# A nanobody against 6-phosphogluconolactonase

A loop tryptophan lies among arginines and hydrophobic side chains on bacterial 6-phosphogluconolactonase, the target of this nanobody.

Target sequence: MTCRVQVSDTTEEAVRQAAEAIVRILRDAIEERGWASLALAGGRTPRPLYLQLAQSPYRTAVQWGWIEWFWSDERPVPPDHPDSNYRLAVETLFSRITPPASRIHRLLTELDPREAARLYEATIRRVFGVDPPGIPRFDLILLGMGADGHIASLFPGTAALEEQQRLVVANEVPQLQATRLTFTPPLLRAARAILVLVTGEEKAPAVRDALEGPMDPKRHPAHLLRQVDGQVLWILDRAAASQLISHRESCGSSQPNADLA

Starting nanobody: QVQLVESGGGVVQPGRSLRLSCAASGFTFSLSHMGWYRQAPGKQRELVAYINYYANFHRYADSVKGRFTISRDNSKNTMYLQMNSLKPEDTAVYYCARISREAGEETYWGQGTQVTVSS

Folding the sequences together gives this model.
């Protein structure tokens, strides 16, 4: 398990660094394992990232038809709704790189959320060829982080933080008076690589807590990333990193059992 | 226990064909992603051909596209590599592999079979 922090002077440079890391990770996965699994995120931060991946030089840097596309979370809205993470990817990325429809695995949000979560878990297991109790291992999961430290749709104090068996759940989020579909801690921990892109000064306290604070995932869900088996890369702009204490190029202390075990 | 046994290698002249076989046991072959890799002397092992367990998704290294065909027969737990129009550059030990997509599992390798293309 490795964890690294990259801080860029600007949001635009942080987005460029994220695009370069994504391309490298996906190309290596395709070459080494024949195809790559990628889980996308939503929100304001990944929008410019997806637009940049859709343009030169990144548009042609990956064999995009060799990706199996998933989402780490989704709002239970129609796929054409403005809040849909699927719609964001269609508008900003898929319309330009045109991956085969058979390799795009959206959450079926027109169904009851619990049924949608069960079917999504079944789809993941079928595509990866991994039956219970085995845990599928994503090549890359993209995440942002909320000002409250949530990742995917694992919000502070919510039941999904304690999930240890399911890969995908419908999570009740009282803070939003809404249900969210989300990857769970077992699935996140198994990933080969997680890229966390966080920008903006409003995120700076949460970034400091995530990287430097004492382990408490119930209150600070991003602490779950300290338990990831693979690599975790935090990509920050200077504003998001503005409250980090002096060692902003590495994740926390060097004691693996104190922070990341 | 997992076993992967390659066969069908040999010495052939350029332009000829060989068919490699990989007999699999000790795991659920029909639910496994499989690949052929090769290693030439002094070089790193490289992916040559990949097949998913549905047998509807194939990938080939650029150097072998149009010449090599990967296939599988799940009823016989066997994977194949048909190698046509062989070139001296194809000389290598060829390995069958079960490619892991699961946490805590390793990719399993066969012992390899030598393919030598020379006049």
């Amino acid at each position: 398990m490795t964890c690294r922090v990259q801080v860029s002077d600007t949001t635009e440079e942080a987005v460029r660094q994220a695009a370069e890391a994504i391309v490298r990770i996906l190309r290596d996965a395709i070459e080494e394992r024949g195809w790559a699994s990628l889980a996308l995120a939503g929100g304001r931060t990944p929008r410019p990232l997806y637009l940049q991946l859709a343009q030169s030089p990144y548009r042609t840097a990956v064999q995009w038809g060799w990706i199996e596309w998933f989402w780490s979370d989704e709002r239970p809205v129609p796929p054409d709704h403005p809040d849909s993470n699927y719609r964001l990817a269609v508008e900003t990325l898929f319309s330009r790189i045109t991956p085969p429809a058979s390799r795009i695995h959206r959450l079926l949000t027109e169904l009851d959320p619990r049924e949608a979560a069960r079917l999504y878990e079944a789809t993941i297991r079928r595509v990866f060829g991994v039956d219970p109790p085995g845990i599928p291992r994503f090549d890359l999961i993209l995440l942002g982080m909320g000002a409250d430290g949530h990742i995917a749709s694992l919000f502070p104090g919510t039941a999904a933080l304690e999930e240890q068996q399911r890969l995908v759940v419908a999570n009740e989020v009282p803070q939003l008076q809404a249900t969210r579909l989300t990857f769970t801690p077992p699935l996140l921990r198994a990933a080969r690589a997680i890229l966390v892109l966080v920008t903006g000064e409003e995120k700076a306290p949460a970034v400091r807590d995530a990287l430097e604070g004492p382990m408490d995932p119930k209150r600070h869900p991003a602490h779950l990333l300290r338990q990831v088996d693979g690599q975790v890369l935090w990509i920050l702009d200077r504003a998001a990193a503005s409250q980090l204490i002096s060692h902003r190029e590495s994740c926390g202390s060097s004691q693996p059992n104190a922070d990341l075990a | 226990q997992v076993q992967l046994v390659e066969s069908g290698g040999g010495v052939v002249q350029p332009g000829r064909s060989l068919r490699l076989s990989c007999a699999a046991s000790g795991f659920t072959f029909s639910l496994s992603h499989m690949g052929w890799y090769r290693q030439a002397p002094g070089k790193q092992r490289e992916l040559v051909a990949y097949i998913n367990y549905y047998a509807n998704f194939h990938r080939y290294a650029d150097s072998v596209k149009g010449r090599f065909t990967i296939s599988r027969d799940n009823s016989k737990n066997t994977m194949y590599l048909q190698m046509n129009s062989l070139k001296p550059e194809d000389t290598a030990v060829y390995y069958c592999a079960r490619i892991s997509r699961e946490a805590g599992e390793e990719t399993y390798w066969g012992q390899g079979t030598q393919v030598t293309v020379s006049s």

That tryptophan is target W35. Numbering is sequential along each chain, not an antibody scheme. All structures and binding effects here come from computation rather than experiment. Each mutant is made from the incumbent, the best design so far, and compared with it.

## 1. E102I

Problem: Would E102I, in CDR3, bind more weakly than the incumbent, or more strongly?

Solution: Neither; predicted binding is roughly equal, so the incumbent stays. Isoleucine keeps glutamate's packing against target V130 and loses G134, suggesting that this contact and the charge are dispensable.

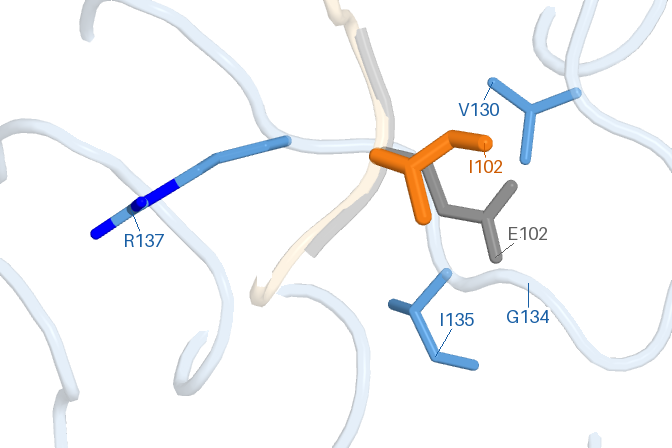
E102I beside target V130 and G134, with the old side chain gray, the new one orange and target residues blue. Each close-up shows one of several predicted models, with close polar atoms joined by dashes; the text goes by what most predictions agree on, which may be fewer bonds.

## 2. H33M

Problem: How does binding shift, if at all, with H33M in CDR1?

Solution: Predicted binding shifts sharply downward. Histidine hydrogen-bonds to the backbone of target V127 and F128. Methionine cannot donate such bonds, which may explain why the mutant has no reliable placement.

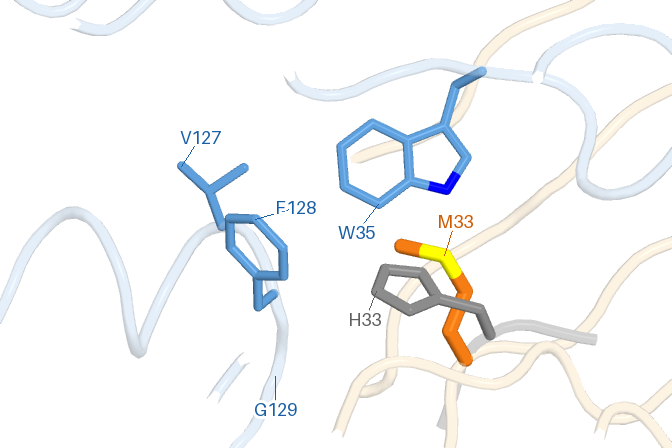
H33M near target W35, V127 and F128.

## 3. I99Y

Problem: Does I99Y, in CDR3, leave binding unchanged?

Solution: No, modelled binding drops steeply. Isoleucine rests against target R33, whereas the mutant's position is uncertain. The larger ring may not fit.

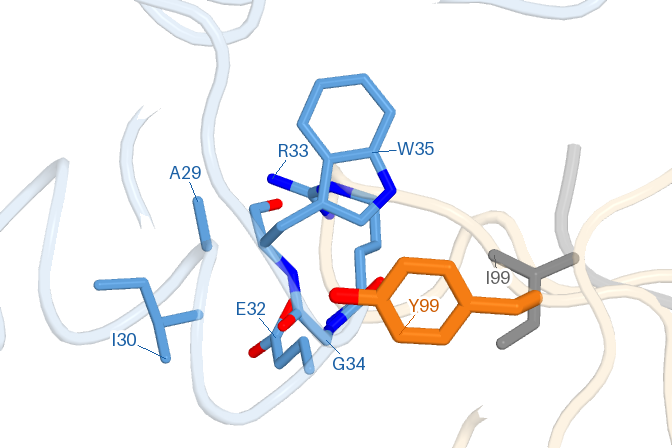
I99Y laid onto the earlier pose, near target E32, R33 and W35.

## 4. L31F/F57H/R59G/I99L

Problem: Would L31F/F57H/R59G/I99L, spanning all three CDRs, bind more weakly or more strongly?

Solution: Far more weakly, by prediction, with no dependable pose. In the incumbent, L31 grazes the target, F57 packs against target W35, W66 and R103, R59 against I30 and W66, and I99 against R33. Glycine removes a whole packing side chain, but no change can be singled out.

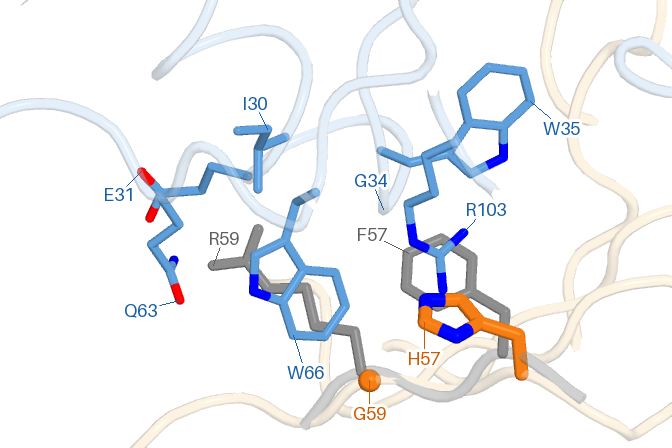
F57H/R59G laid onto the earlier pose, near target I30, W66 and R103.

## 5. R59W

Problem: How does binding respond, if at all, to R59W in CDR2?

Solution: Computed binding falls a long way, and the pose becomes unclear. Arginine hydrogen-bonds to the backbone of target I30 while lying against I30 and W66. A rigid indole probably cannot do both jobs.

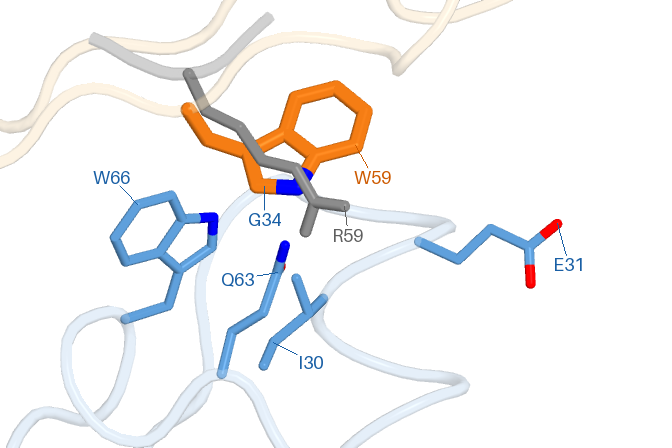
R59W beside target I30 and W66.

## 6. L31Y/H33W/H58Y/A103L

Problem: Does L31Y/H33W/H58Y/A103L leave binding unchanged?

Solution: No, predicted binding is much weaker, with no trustworthy placement. Binder L31 and H58 only brush the target, while H33 and A103 hydrogen-bond to its backbone. All four side chains grow, so crowding is plausible.

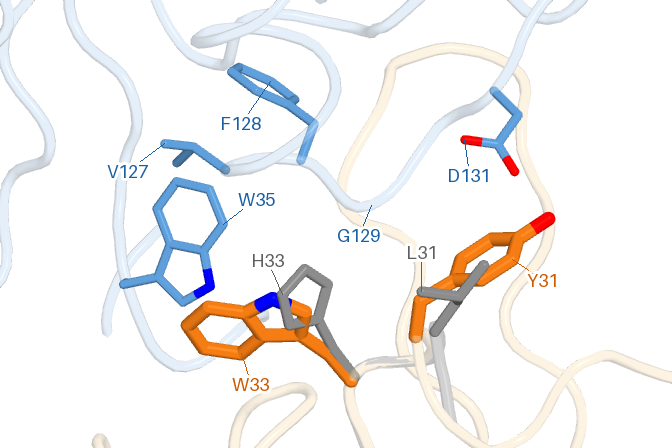
L31Y/H33W laid onto the earlier pose, near target V127, F128 and G129.

## 7. Y50W/Y54K/F57Y/R101N

Problem: Would Y50W/Y54K/F57Y/R101N weaken or strengthen binding?

Solution: It is expected to weaken it greatly, and the pose is unresolved. Binder Y50, F57 and R101 all meet target W35 in the incumbent, while Y54 hydrogen-bonds to target R126. Disturbing three neighbours of W35 together may be too much.

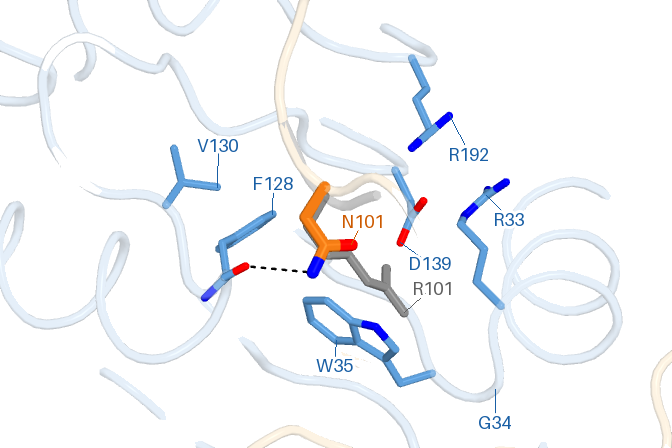
R101N near target R33, W35 and D139.

## 8. E102A

Problem: How does binding shift, if at all, with E102A?

Solution: Predicted binding shifts upward, and this mutant replaces the start as incumbent. Alanine keeps target V130 and loses G134, just as isoleucine does, so contacts do not explain the gain. Smaller size may suit this loop position.

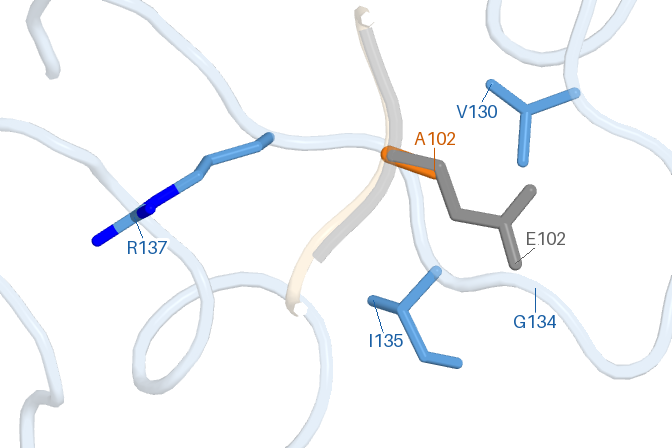
E102A beside target V130 and G134.

## 9. R101Y

Problem: Does R101Y, in CDR3, leave binding unchanged?

Solution: No, computed binding goes up, and the change is kept. Tyrosine preserves packing with target R33, W35 and F128 and the backbone bond to R137. It gives up a salt bridge to target D139 but removes a positive charge beside R33, possibly a favorable trade here. Binder A103 also gains contact with target R137.

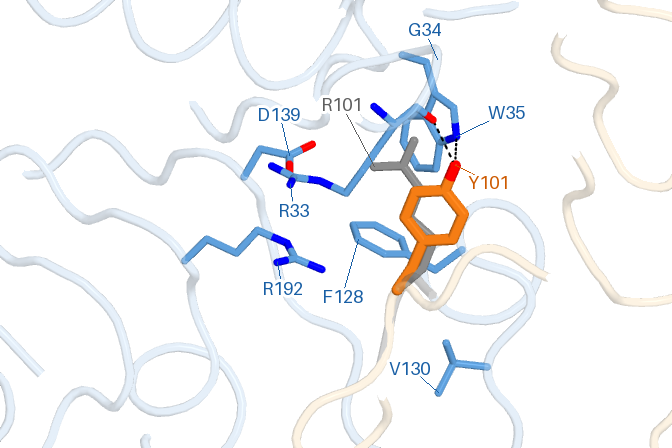
R101Y among target R33, W35, F128 and D139.

## 10. Y101V

Problem: Would Y101V bind more weakly than the incumbent, or more strongly?

Solution: More strongly, as modelled, and it becomes the incumbent. Valine gives up target R33 and W35, packs against F128 and V130, and keeps the R137 backbone bond. Binder Y53 and R59 gain hydrogen bonds to the target backbone, while Y50 loses its bond to W35. The benefit may come from these wider adjustments as well as hydrophobic fit.

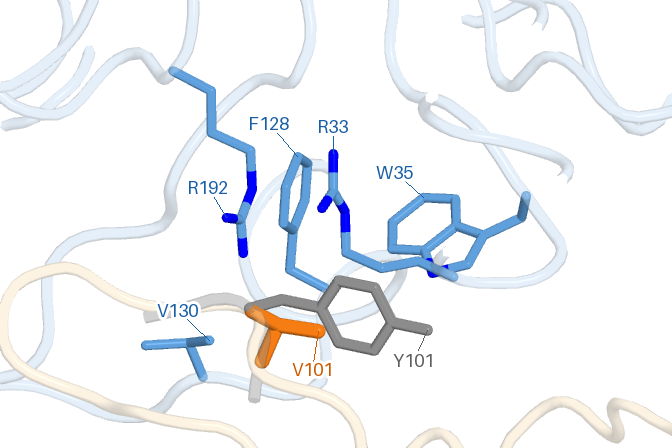
Y101V beside target F128 and V130.

## 11. F57L

Problem: How does binding move, if at all, with F57L in CDR2?

Solution: Predicted binding hardly moves, so the incumbent stays. Leucine still touches target R103 but loses W66, and binder Y53 lets go of target V127. An aromatic ring seems unnecessary here.

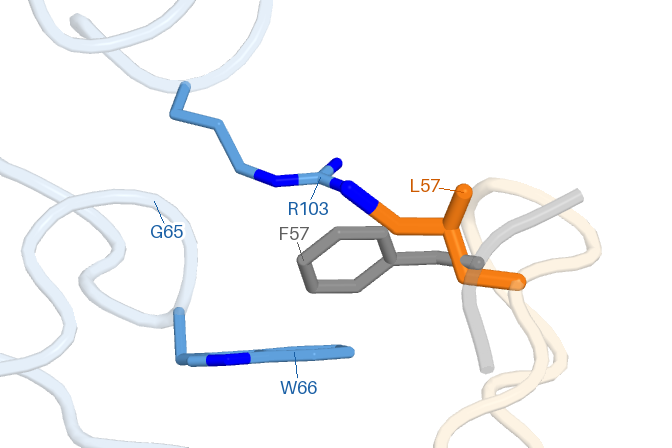
F57L near target W66 and R103.

## 12. A103D

Problem: Does A103D, in CDR3, leave binding unchanged?

Solution: No, modelled binding falls heavily, without a credible pose. Alanine's backbone hydrogen-bonds to that of target I135. Aspartate may bring a charge where shedding water is costly, upsetting this pairing.

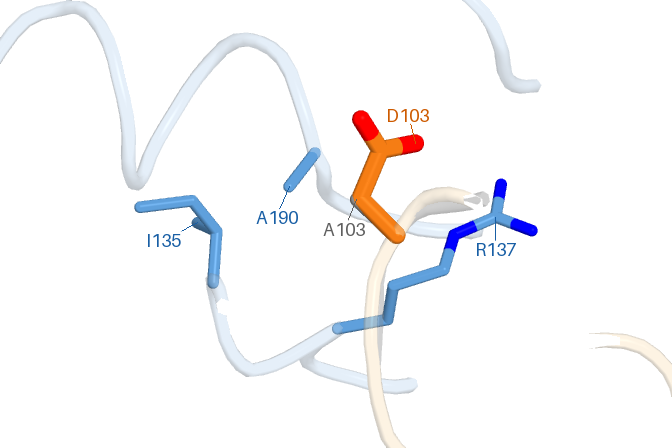
A103D near target I135, R137 and A190.

## 13. Y54R/A55D/F57S/H58T

Problem: Would Y54R/A55D/F57S/H58T, all in CDR2, weaken or strengthen binding?

Solution: It is predicted to strengthen it, and all four changes carry forward. Position 54 trades packing on target R126 for V127 and a salt bridge to E68. Position 55, previously without steady contact, forms a salt bridge to target R103. Binder S57 keeps target W66 and hydrogen-bonds to R103, while binder T58 only skims W66. Charge matching plausibly helps, though no change is tested alone.

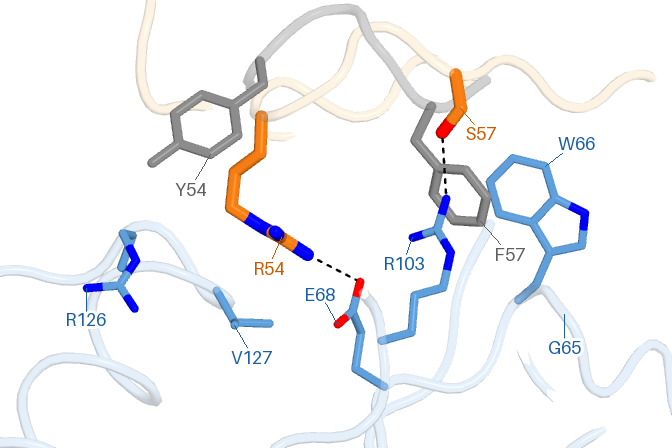
Y54R/F57S near target W66, E68, R103 and V127.

## 14. V101R

Problem: How does binding shift, if at all, with V101R?

Solution: Computed binding holds about level, so valine stays. Arginine regains target R33, W35 and the D139 salt bridge but loses V130, and binder S100 loses its hydrogen bonds to target R192. These may cancel. Arginine ranks below tyrosine and valine with the earlier CDR2, so the preference seems to depend on context.

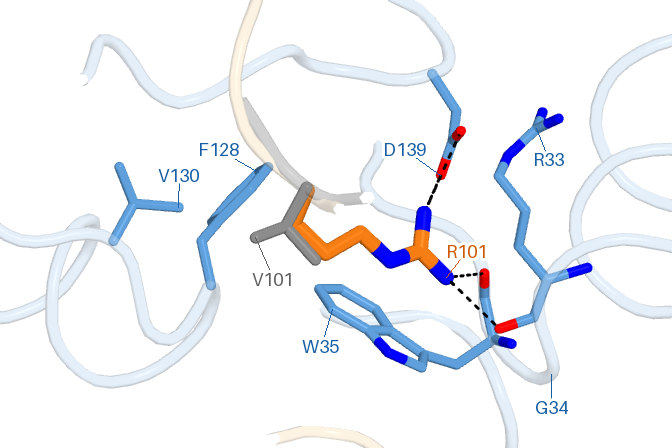
V101R among target R33, W35, F128 and D139.

## 15. L31I/Y50K/Y53F/R54G

Problem: Does L31I/Y50K/Y53F/R54G leave binding unchanged?

Solution: No, predicted binding drops markedly, and the incumbent stays. Binder I31 packs against target G129, but glycine forfeits the salt bridge to target E68, and phenylalanine loses the hydrogen bond to the backbone of target R126. Lysine leaves target W66 and meets the like-charged R33. Any of these may contribute.

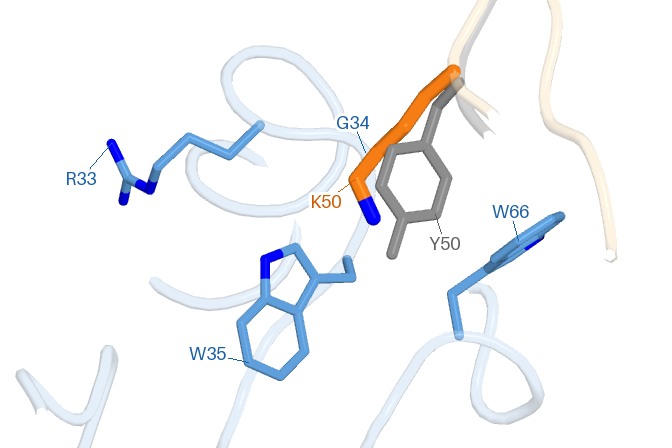
Y50K near target R33, W35 and W66.

## What the target wants

The best design is mutant 13, carrying Y54R/A55D/F57S/H58T/R101V/E102A relative to the start. It ranks far above the start, with a confidently predicted interface.

Final sequence: QVQLVESGGGVVQPGRSLRLSCAASGFTFSLSHMGWYRQAPGKQRELVAYINYRDNSTRYADSVKGRFTISRDNSKNTMYLQMNSLKPEDTAVYYCARISVAAGEETYWGQGTQVTVSS

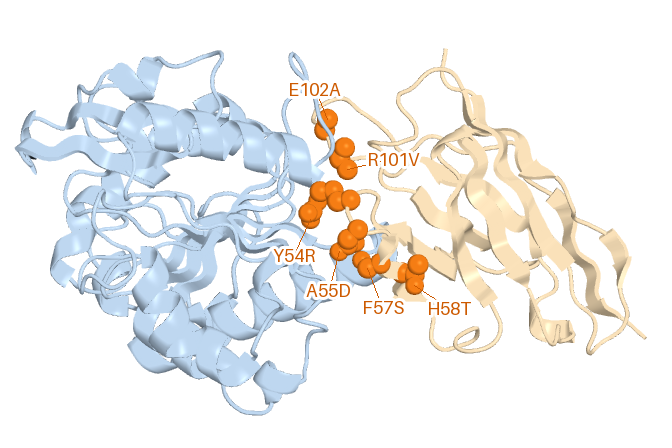
The final complex, with the target pale blue, the binder pale orange and side chains that differ from the start as orange spheres.

The predictions favor keeping binder H33 and Y50 against target W35, I99 against target R33, and a long, flexible R59 across target I30 and W66. Elsewhere in CDR2 they favor Y53 bonding to the target backbone and, as a group, R54 facing target E68 with D55 and S57 facing target R103.

In CDR3 they favor backbone pairing with target R137 and I135, with alanines at binder 102 and 103. Position 101 packs against target F128, and valine or arginine serves in the final setting.

They disfavor methionine at binder 33, large aromatics at 59 and 99, and aspartate at 103. Changing binder 31, 50, 53 and 54 together also fares badly, though each position's share is unknown.